Engineer: How can a nanobody grip a surface where greasy side chains lie among charged and polar ones, which are costly to bury without a partner? That is the problem at this site on a DinB family protein from Gammaproteobacteria.

The target sequence is: MDLSSNFRMLAVYNQRMNKQLLRVCSKLTHEQLHQNTNSFFPTIMAHWNHILFGDLIMLQRLVANELVSVEATVLEKLPLAKSVSDTFASNLDSLSELRGLVDSIYIEITKQFTADSCNQIVRYTTTEGQVIERTVGEFCQHIFNHQTHHRGQLTCLLSQFGLDFGCTDLPMIVPEGIRT

The starting nanobody is: QVQLVESGGGSVQAGGSLRLSCAASGNRWLVVAMGWFRQGPGKEREGVASIIRGTDSTYYTDSVKGRFTISQDNAKNTIYLQMNSLKPEDTAMYFCAGGQVYEGGALIPELWRYWGRGTQVTVSS

The predicted pose of the binder on its target:
Amino acid sequence: MDLSSNFRMLAVYNQRMNKQLLRVCSKLTHEQLHQNTNSFFPTIMAHWNHILFGDLIMLQRLVANELVSVEATVLEKLPLAKSVSDTFASNLDSLSELRGLVDSIYIEITKQFTADSCNQIVRYTTTEGQVIERTVGEFCQHIFNHQTHHRGQLTCLLSQFGLDFGCTDLPMIVPEGIRT
Amino acid sequence: QVQLVESGGGSVQAGGSLRLSCAASGNRWLVVAMGWFRQGPGKEREGVASIIRGTDSTYYTDSVKGRFTISQDNAKNTIYLQMNSLKPEDTAMYFCAGGQVYEGGALIPELWRYWGRGTQVTVSS
């Protein structure tokens, strides 16, 4: 298994898990989605907006380095990540629409990777102004790790609301494995 | 992909004012920030002022604070530099820049990806 096939599998896992968790979140009221849960981010909606921020800023960096291609008409539908405190959606329906678009983009861009392209360098600045270089492989591993980390926080909150969020096991969510 | 076009340069006597404009075109999603940089005779390019687009976050080099004001018109994808109380030391080629730059890199020329051709500002004594 090479890194490019791993990332294709993880993009599918990401898409399916986001759809599953957003369906569970739809059982909560608007008030509950914005309720302060005394957690790492204050609310369920804040966690979702943070995951979007990570995915958008990382996509901006990949596109700026010319490491992936995305159609201009698709990019025009996306908000621009500018600050770690960005809020892209304040209701679940708008969030679900944007989350779905971003997930579809990650499905398509991971198909563009090869074993060799995963060794190319992403150069970018952090929001704090630090210049960072990473391989595409390291960079993309962080994207999927970040998504899974914060979804773990979301499943804890959903459990505290008494909701069954279902299976999260990779082999159950992506039974086809790397054959994506 | 991103084009930046400056205007508004010229010659002025010390104490005078000029207003620079920079219009961005092309793939605007790649431009989080826009800013003004300058290069005087025999000097390295230095940051003057910058702004995070669509926010009130502005940054200035110390030598221009209180004299220069950066502003934006997001509908026109344009930034402005109002330069008041101009000094001979302000004589330079002024460049517009854009990129995926944030607070920590706001005046560091090496972190900006897209550049205009520049507009000359000359301040005579």

Analyst: It has to match both shape and chemistry. Every structure and outcome here is computed, so a prediction rather than an assay decides each verdict. Numbering is sequential along each chain, with no antibody scheme. Each variant is built on and compared with the incumbent, the best design so far. Initially that is the starting nanobody, which has no reliable placement on the target.

Engineer: What does V101H+R113F do in the binder's CDR3 loop?

Analyst: The predicted effect is negative. Both positions gain rings and 113 loses its positive charge, but neither design is placed reliably enough for contacts to explain the result.

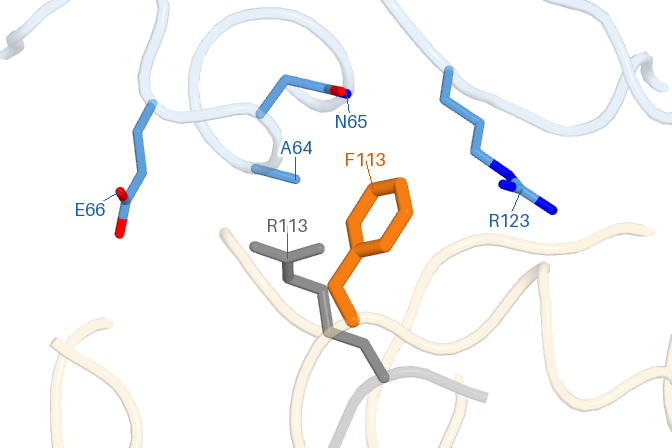
R113F is shown with target A64, N65, E66 and R123, with the old side chain gray, the new one orange and target residues blue. In every panel, a dashed line is a polar contact in that particular model; the discussion ignores those that don't recur across predictions.

Engineer: And Y102R, in the same loop?

Analyst: Predicted binding is weaker. A flexible, positively charged side chain replaces an aromatic one. The ring may be useful, though that is an inference without dependable contacts.

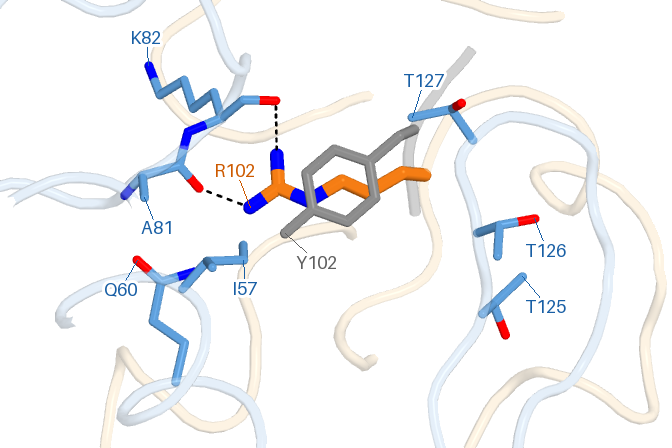
Y102R is shown with target I57, Q60, K82 and T127.

Engineer: What about G54L in CDR2?

Analyst: It is predicted to impair binding. Leucine adds bulk and restricts a backbone that glycine leaves flexible. Either could matter, but the complex remains too uncertain to tell.

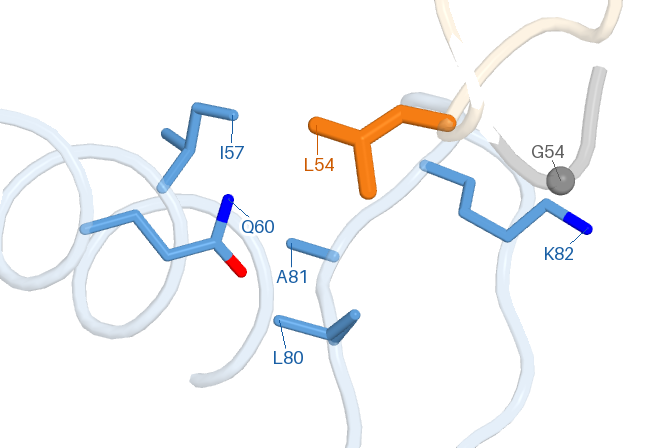
G54L is shown with target I57, Q60, L80 and K82, with the old binder laid onto the new pose.

Engineer: How does R113K fare?

Analyst: Predicted binding is about the same, so the incumbent stays. Lysine keeps the positive charge and hydrogen-bonds to the backbone of target A64. The arginine has no trustworthy placement for comparison, so the bond may not be new.

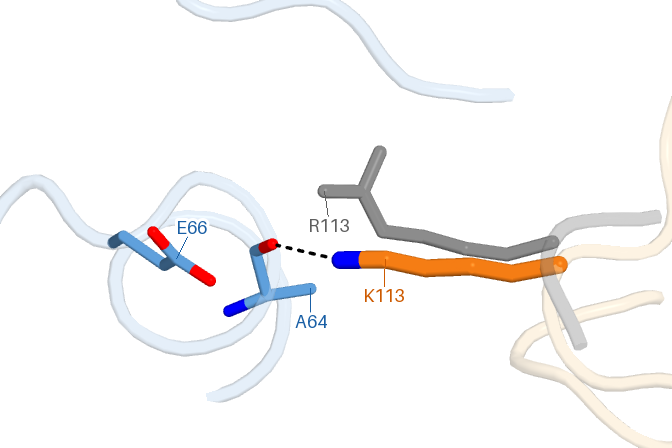
R113K is shown with target A64 and E66.

Engineer: What happens with G54L+Y102F?

Analyst: It gives a predicted loss, with no clear binding arrangement before or after. Phenylalanine keeps the ring and drops the hydroxyl, but G54L is unfavorable alone, so this does not show that the hydroxyl matters.

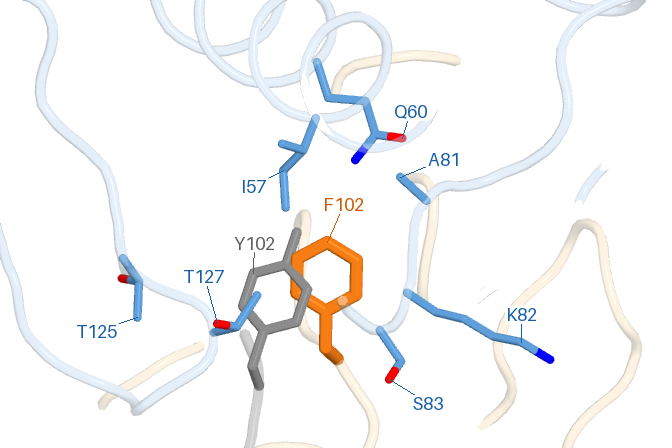
Y102F is shown with target I57, Q60, K82 and T127.

Engineer: And Q100N in CDR3?

Analyst: The predicted effect is negative. Asparagine keeps the amide on a side chain one carbon shorter. Reach may matter here, although there are no reliable contacts to confirm it.

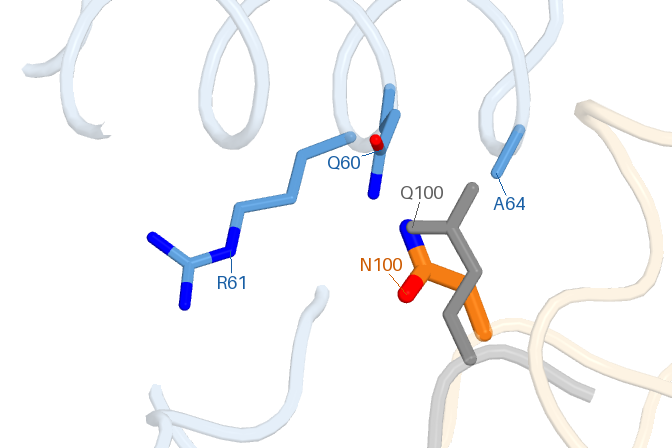
Q100N is shown with target Q60, R61 and A64.

Engineer: What does Y102M+R113Y do?

Analyst: Predicted binding weakens. Position 102 trades its ring for a flexible nonpolar chain, while 113 trades charge for a ring. The placement stays uncertain, and the two effects cannot be separated.

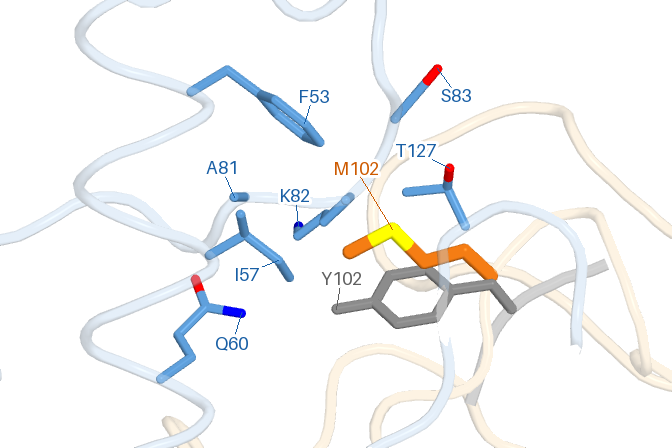
Y102M is shown with target F53, I57, Q60, K82 and T127.

Engineer: How about R53L+Y102R, spanning CDR2 and CDR3?

Analyst: That is a predicted loss, with no firm contacts to interpret. One arginine goes and another arrives, so preserving net charge is not enough to make a variant carrying Y102R competitive.

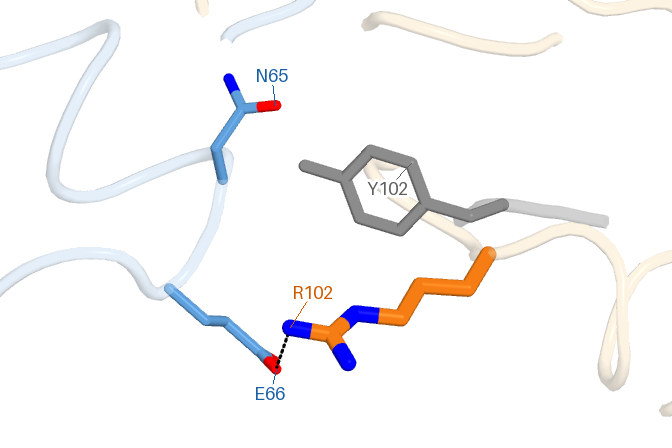
Y102R is shown with target N65 and E66, with the old binder laid onto the new pose.

Engineer: And Y102H+E103L?

Analyst: The pair is predicted to impair binding, so the starting design remains the incumbent. CDR3 gets a smaller, more polar ring and loses a negative charge. Neither complex is defined well enough to say which matters.

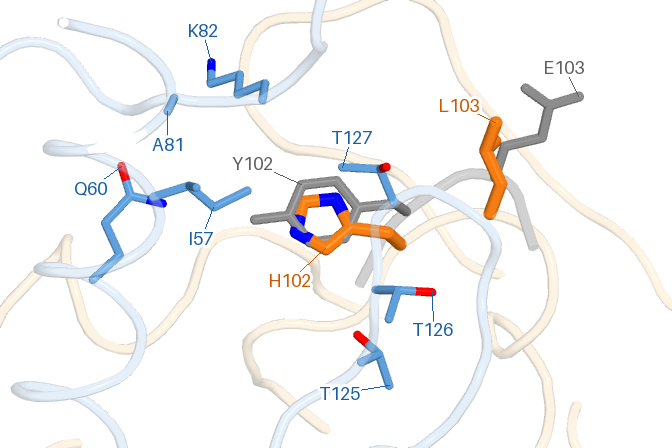
Y102H+E103L is shown with target I57, Q60, K82 and T127.

Engineer: What does W29F do in CDR1?

Analyst: It brings a predicted gain and becomes the incumbent. Where W29 has no dependable placement, F29 nestles against target L59, Q60, V63, L75, L78 and L80. This mostly nonpolar patch of helix and loop residues plausibly fits a compact phenyl ring better than tryptophan's larger ring system with its polar NH.

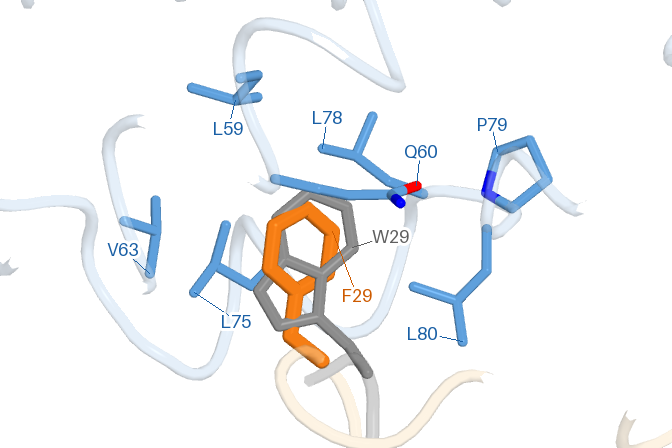
W29F is shown with target L59, Q60, V63, L75, L78 and L80.

Engineer: With F29 in place, what about L30I next door?

Analyst: Predicted binding is much weaker. Binder L30 rests against target V63 and A64, whereas with I30 the nanobody has no convincing placement. Isoleucine branches closer to the backbone, which may be awkward in this version of the binder, but the contacts do not explain so large an effect.

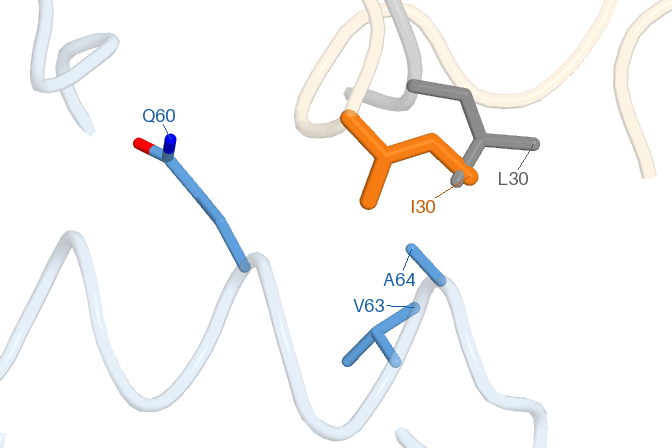
L30I is shown with target Q60, V63 and A64.

Engineer: And L30Y+E103S?

Analyst: The predicted loss is large. In the incumbent, L30 meets target V63 and A64, while E103 only grazes target T127. The variant has no reliable arrangement. Tyrosine may be too bulky beside that helix, though E103S could contribute.

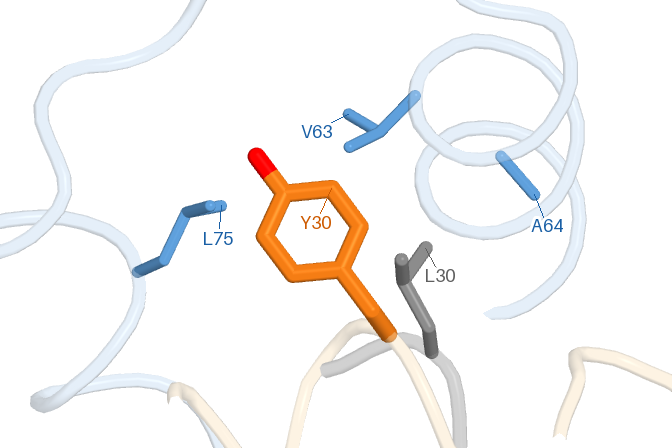
L30Y is shown with target V63, A64 and L75.

Engineer: What happens with Y102S?

Analyst: The predicted effect is strongly negative. Binder Y102 lies against target I57, K82 and T127 and hydrogen-bonds to Q60, while with serine the whole placement becomes doubtful. Serine keeps a hydroxyl but presumably lacks the reach and broad surface to bridge those residues.

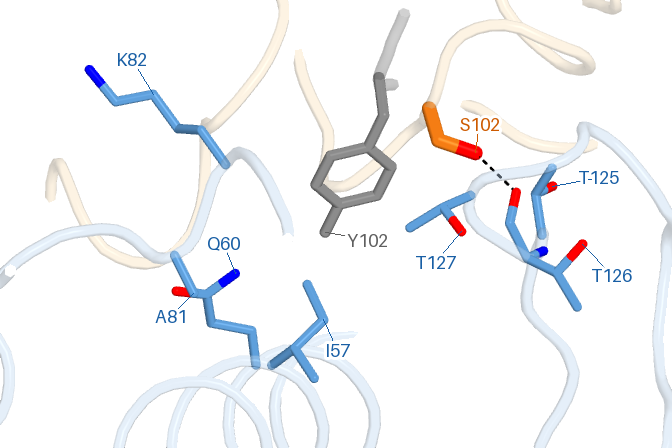
Y102S is shown with target I57, Q60, K82 and T127.

Engineer: How does L30I+Q100L fare?

Analyst: Predicted binding is stronger, and both edits join W29F in the incumbent. I30 keeps the contacts with target V63 and A64. Binder Q100 touches target Q60 and hydrogen-bonds to its backbone; L100 instead lies across Q60, R61 and A64, and its own backbone bonds to target T125.

Elsewhere, binder Q1 gains a hydrogen bond to the backbone of target V63, and the backbone of F29 gains one to target Q60. F29 loses contact with target V63 and L80, and Y102 loses its bond to Q60. Since L30I alone is a large predicted loss, Q100L makes the difference in this pair, perhaps by covering the nonpolar parts of the helix's side chains. Whether I30 helps alongside L100 is unknown.

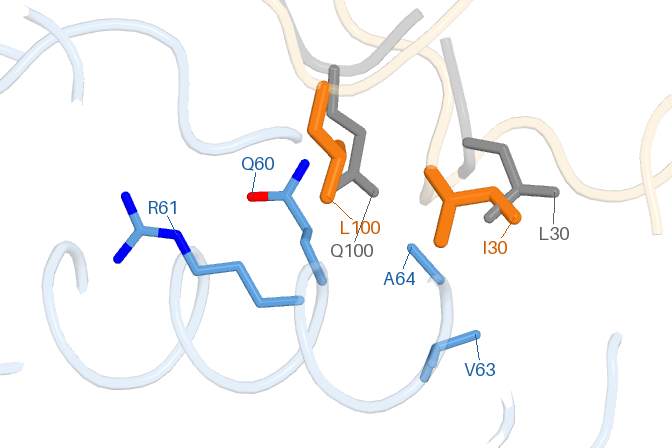
L30I+Q100L is shown with target Q60, R61, V63 and A64.

Engineer: What does R113Q do?

Analyst: It is predicted to improve binding and is carried forward. R113 hydrogen-bonds to the backbone of target A64, while the neutral Q113 has no persistent target contact. The L100 backbone bond to target T125 also goes, as does the contact between binder L111 and T125. These lost contacts do not explain the gain.

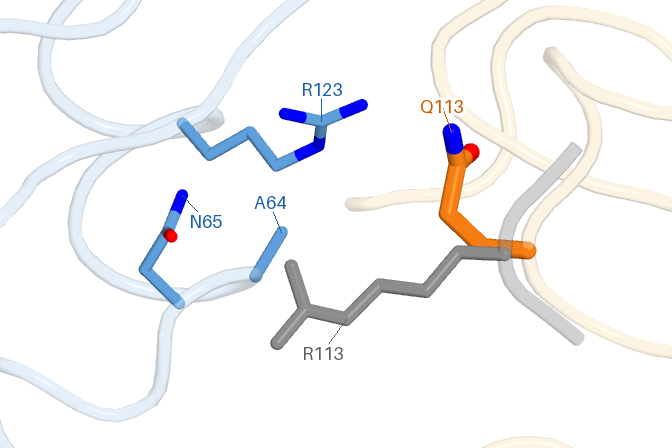
R113Q is shown with target A64, N65 and R123.

Engineer: And R28Q+V31G in CDR1?

Analyst: Predicted binding is far weaker. Both original residues only brush target L80, yet the variant cannot be placed with confidence. Losing a charge or adding glycine's flexibility might disturb the loop that presents F29 and I30, but neither edit is isolated.

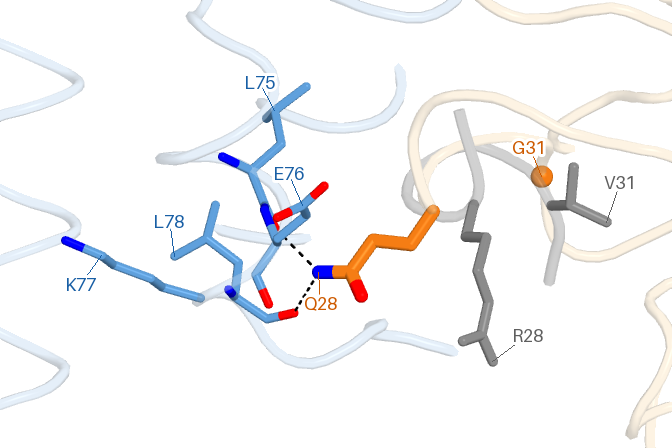
R28Q+V31G is shown with target L75, E76, K77 and L78.

Engineer: What about V32A+Y102Q?

Analyst: It gives a large predicted loss. In CDR1, V32 leans on target K82, whereas A32 only skims L80. Y102 spans target I57, K82 and T127, but Q102 retains just T127. The F29 backbone bond to target Q60 disappears too. Both edits remove packing around K82, a plausible cause that cannot be assigned to either alone.

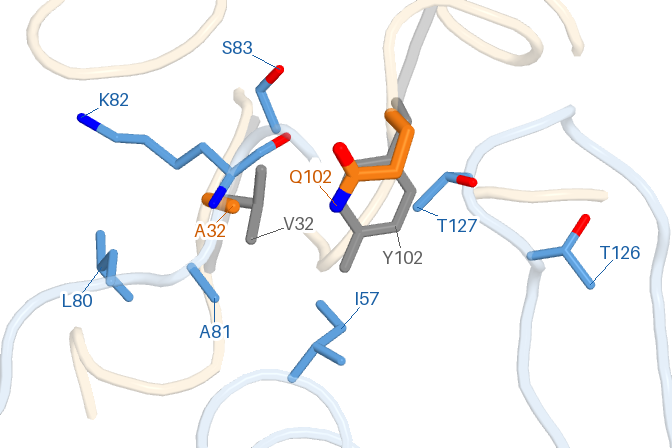
V32A+Y102Q is shown with target I57, L80, K82 and T127.

Engineer: And F29S+G54D?

Analyst: The pair is predicted to impair binding severely. In the incumbent, F29 sits among target L56, L59, Q60, L75 and L78, and G54 makes only glancing contact with target K82. The variant has no dependable placement. Small, polar serine probably cannot cover the leucine patch, although aspartate could also disturb CDR2.

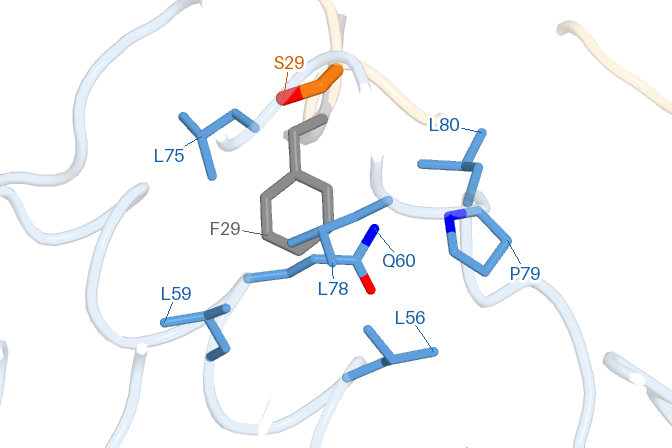
F29S is shown with target L56, L59, Q60, L75 and L78.

Engineer: Which design is best overall?

Analyst: The one carrying W29F+L30I+Q100L+R113Q. Its predicted binding is far stronger than the starting design's, with moderate confidence in the modelled interface.

Its sequence is: QVQLVESGGGSVQAGGSLRLSCAASGNRFIVVAMGWFRQGPGKEREGVASIIRGTDSTYYTDSVKGRFTISQDNAKNTIYLQMNSLKPEDTAMYFCAGGLVYEGGALIPELWQYWGRGTQVTVSS

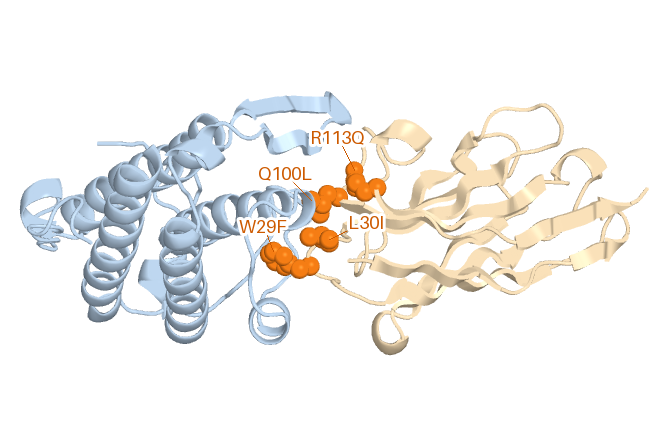
The whole final complex is shown with the target pale blue, the binder pale orange and the side chains that differ from the start as orange spheres.

Engineer: So what does this target want from a binder?

Analyst: The predictions favor well-fitted nonpolar side chains on CDR1 and CDR3. Binder position 29 suits a compact aromatic ring against the target's leucine patch, with its backbone bonding to target Q60. Position 30 suits an aliphatic side chain against target V63 and A64, with isoleucine favored only in combination with L100. That leucine covers target Q60, R61 and A64, while tyrosine at 102 bridges target I57, K82 and T127.

Around this core, binder V32, I52 and T55 press against target K82, and the backbone of binder R53 hydrogen-bonds to it. Framework Q1 bonds to target E66. At binder position 113, neutral glutamine is favored over arginine despite making no lasting contact.

The predictions argue against replacing Y102, shortening the side chain at 100 to asparagine or putting leucine at 54. Paired edits also suggest caution about shrinking F29 or V32, enlarging position 30, or changing R28 and V31 merely because they make so little contact.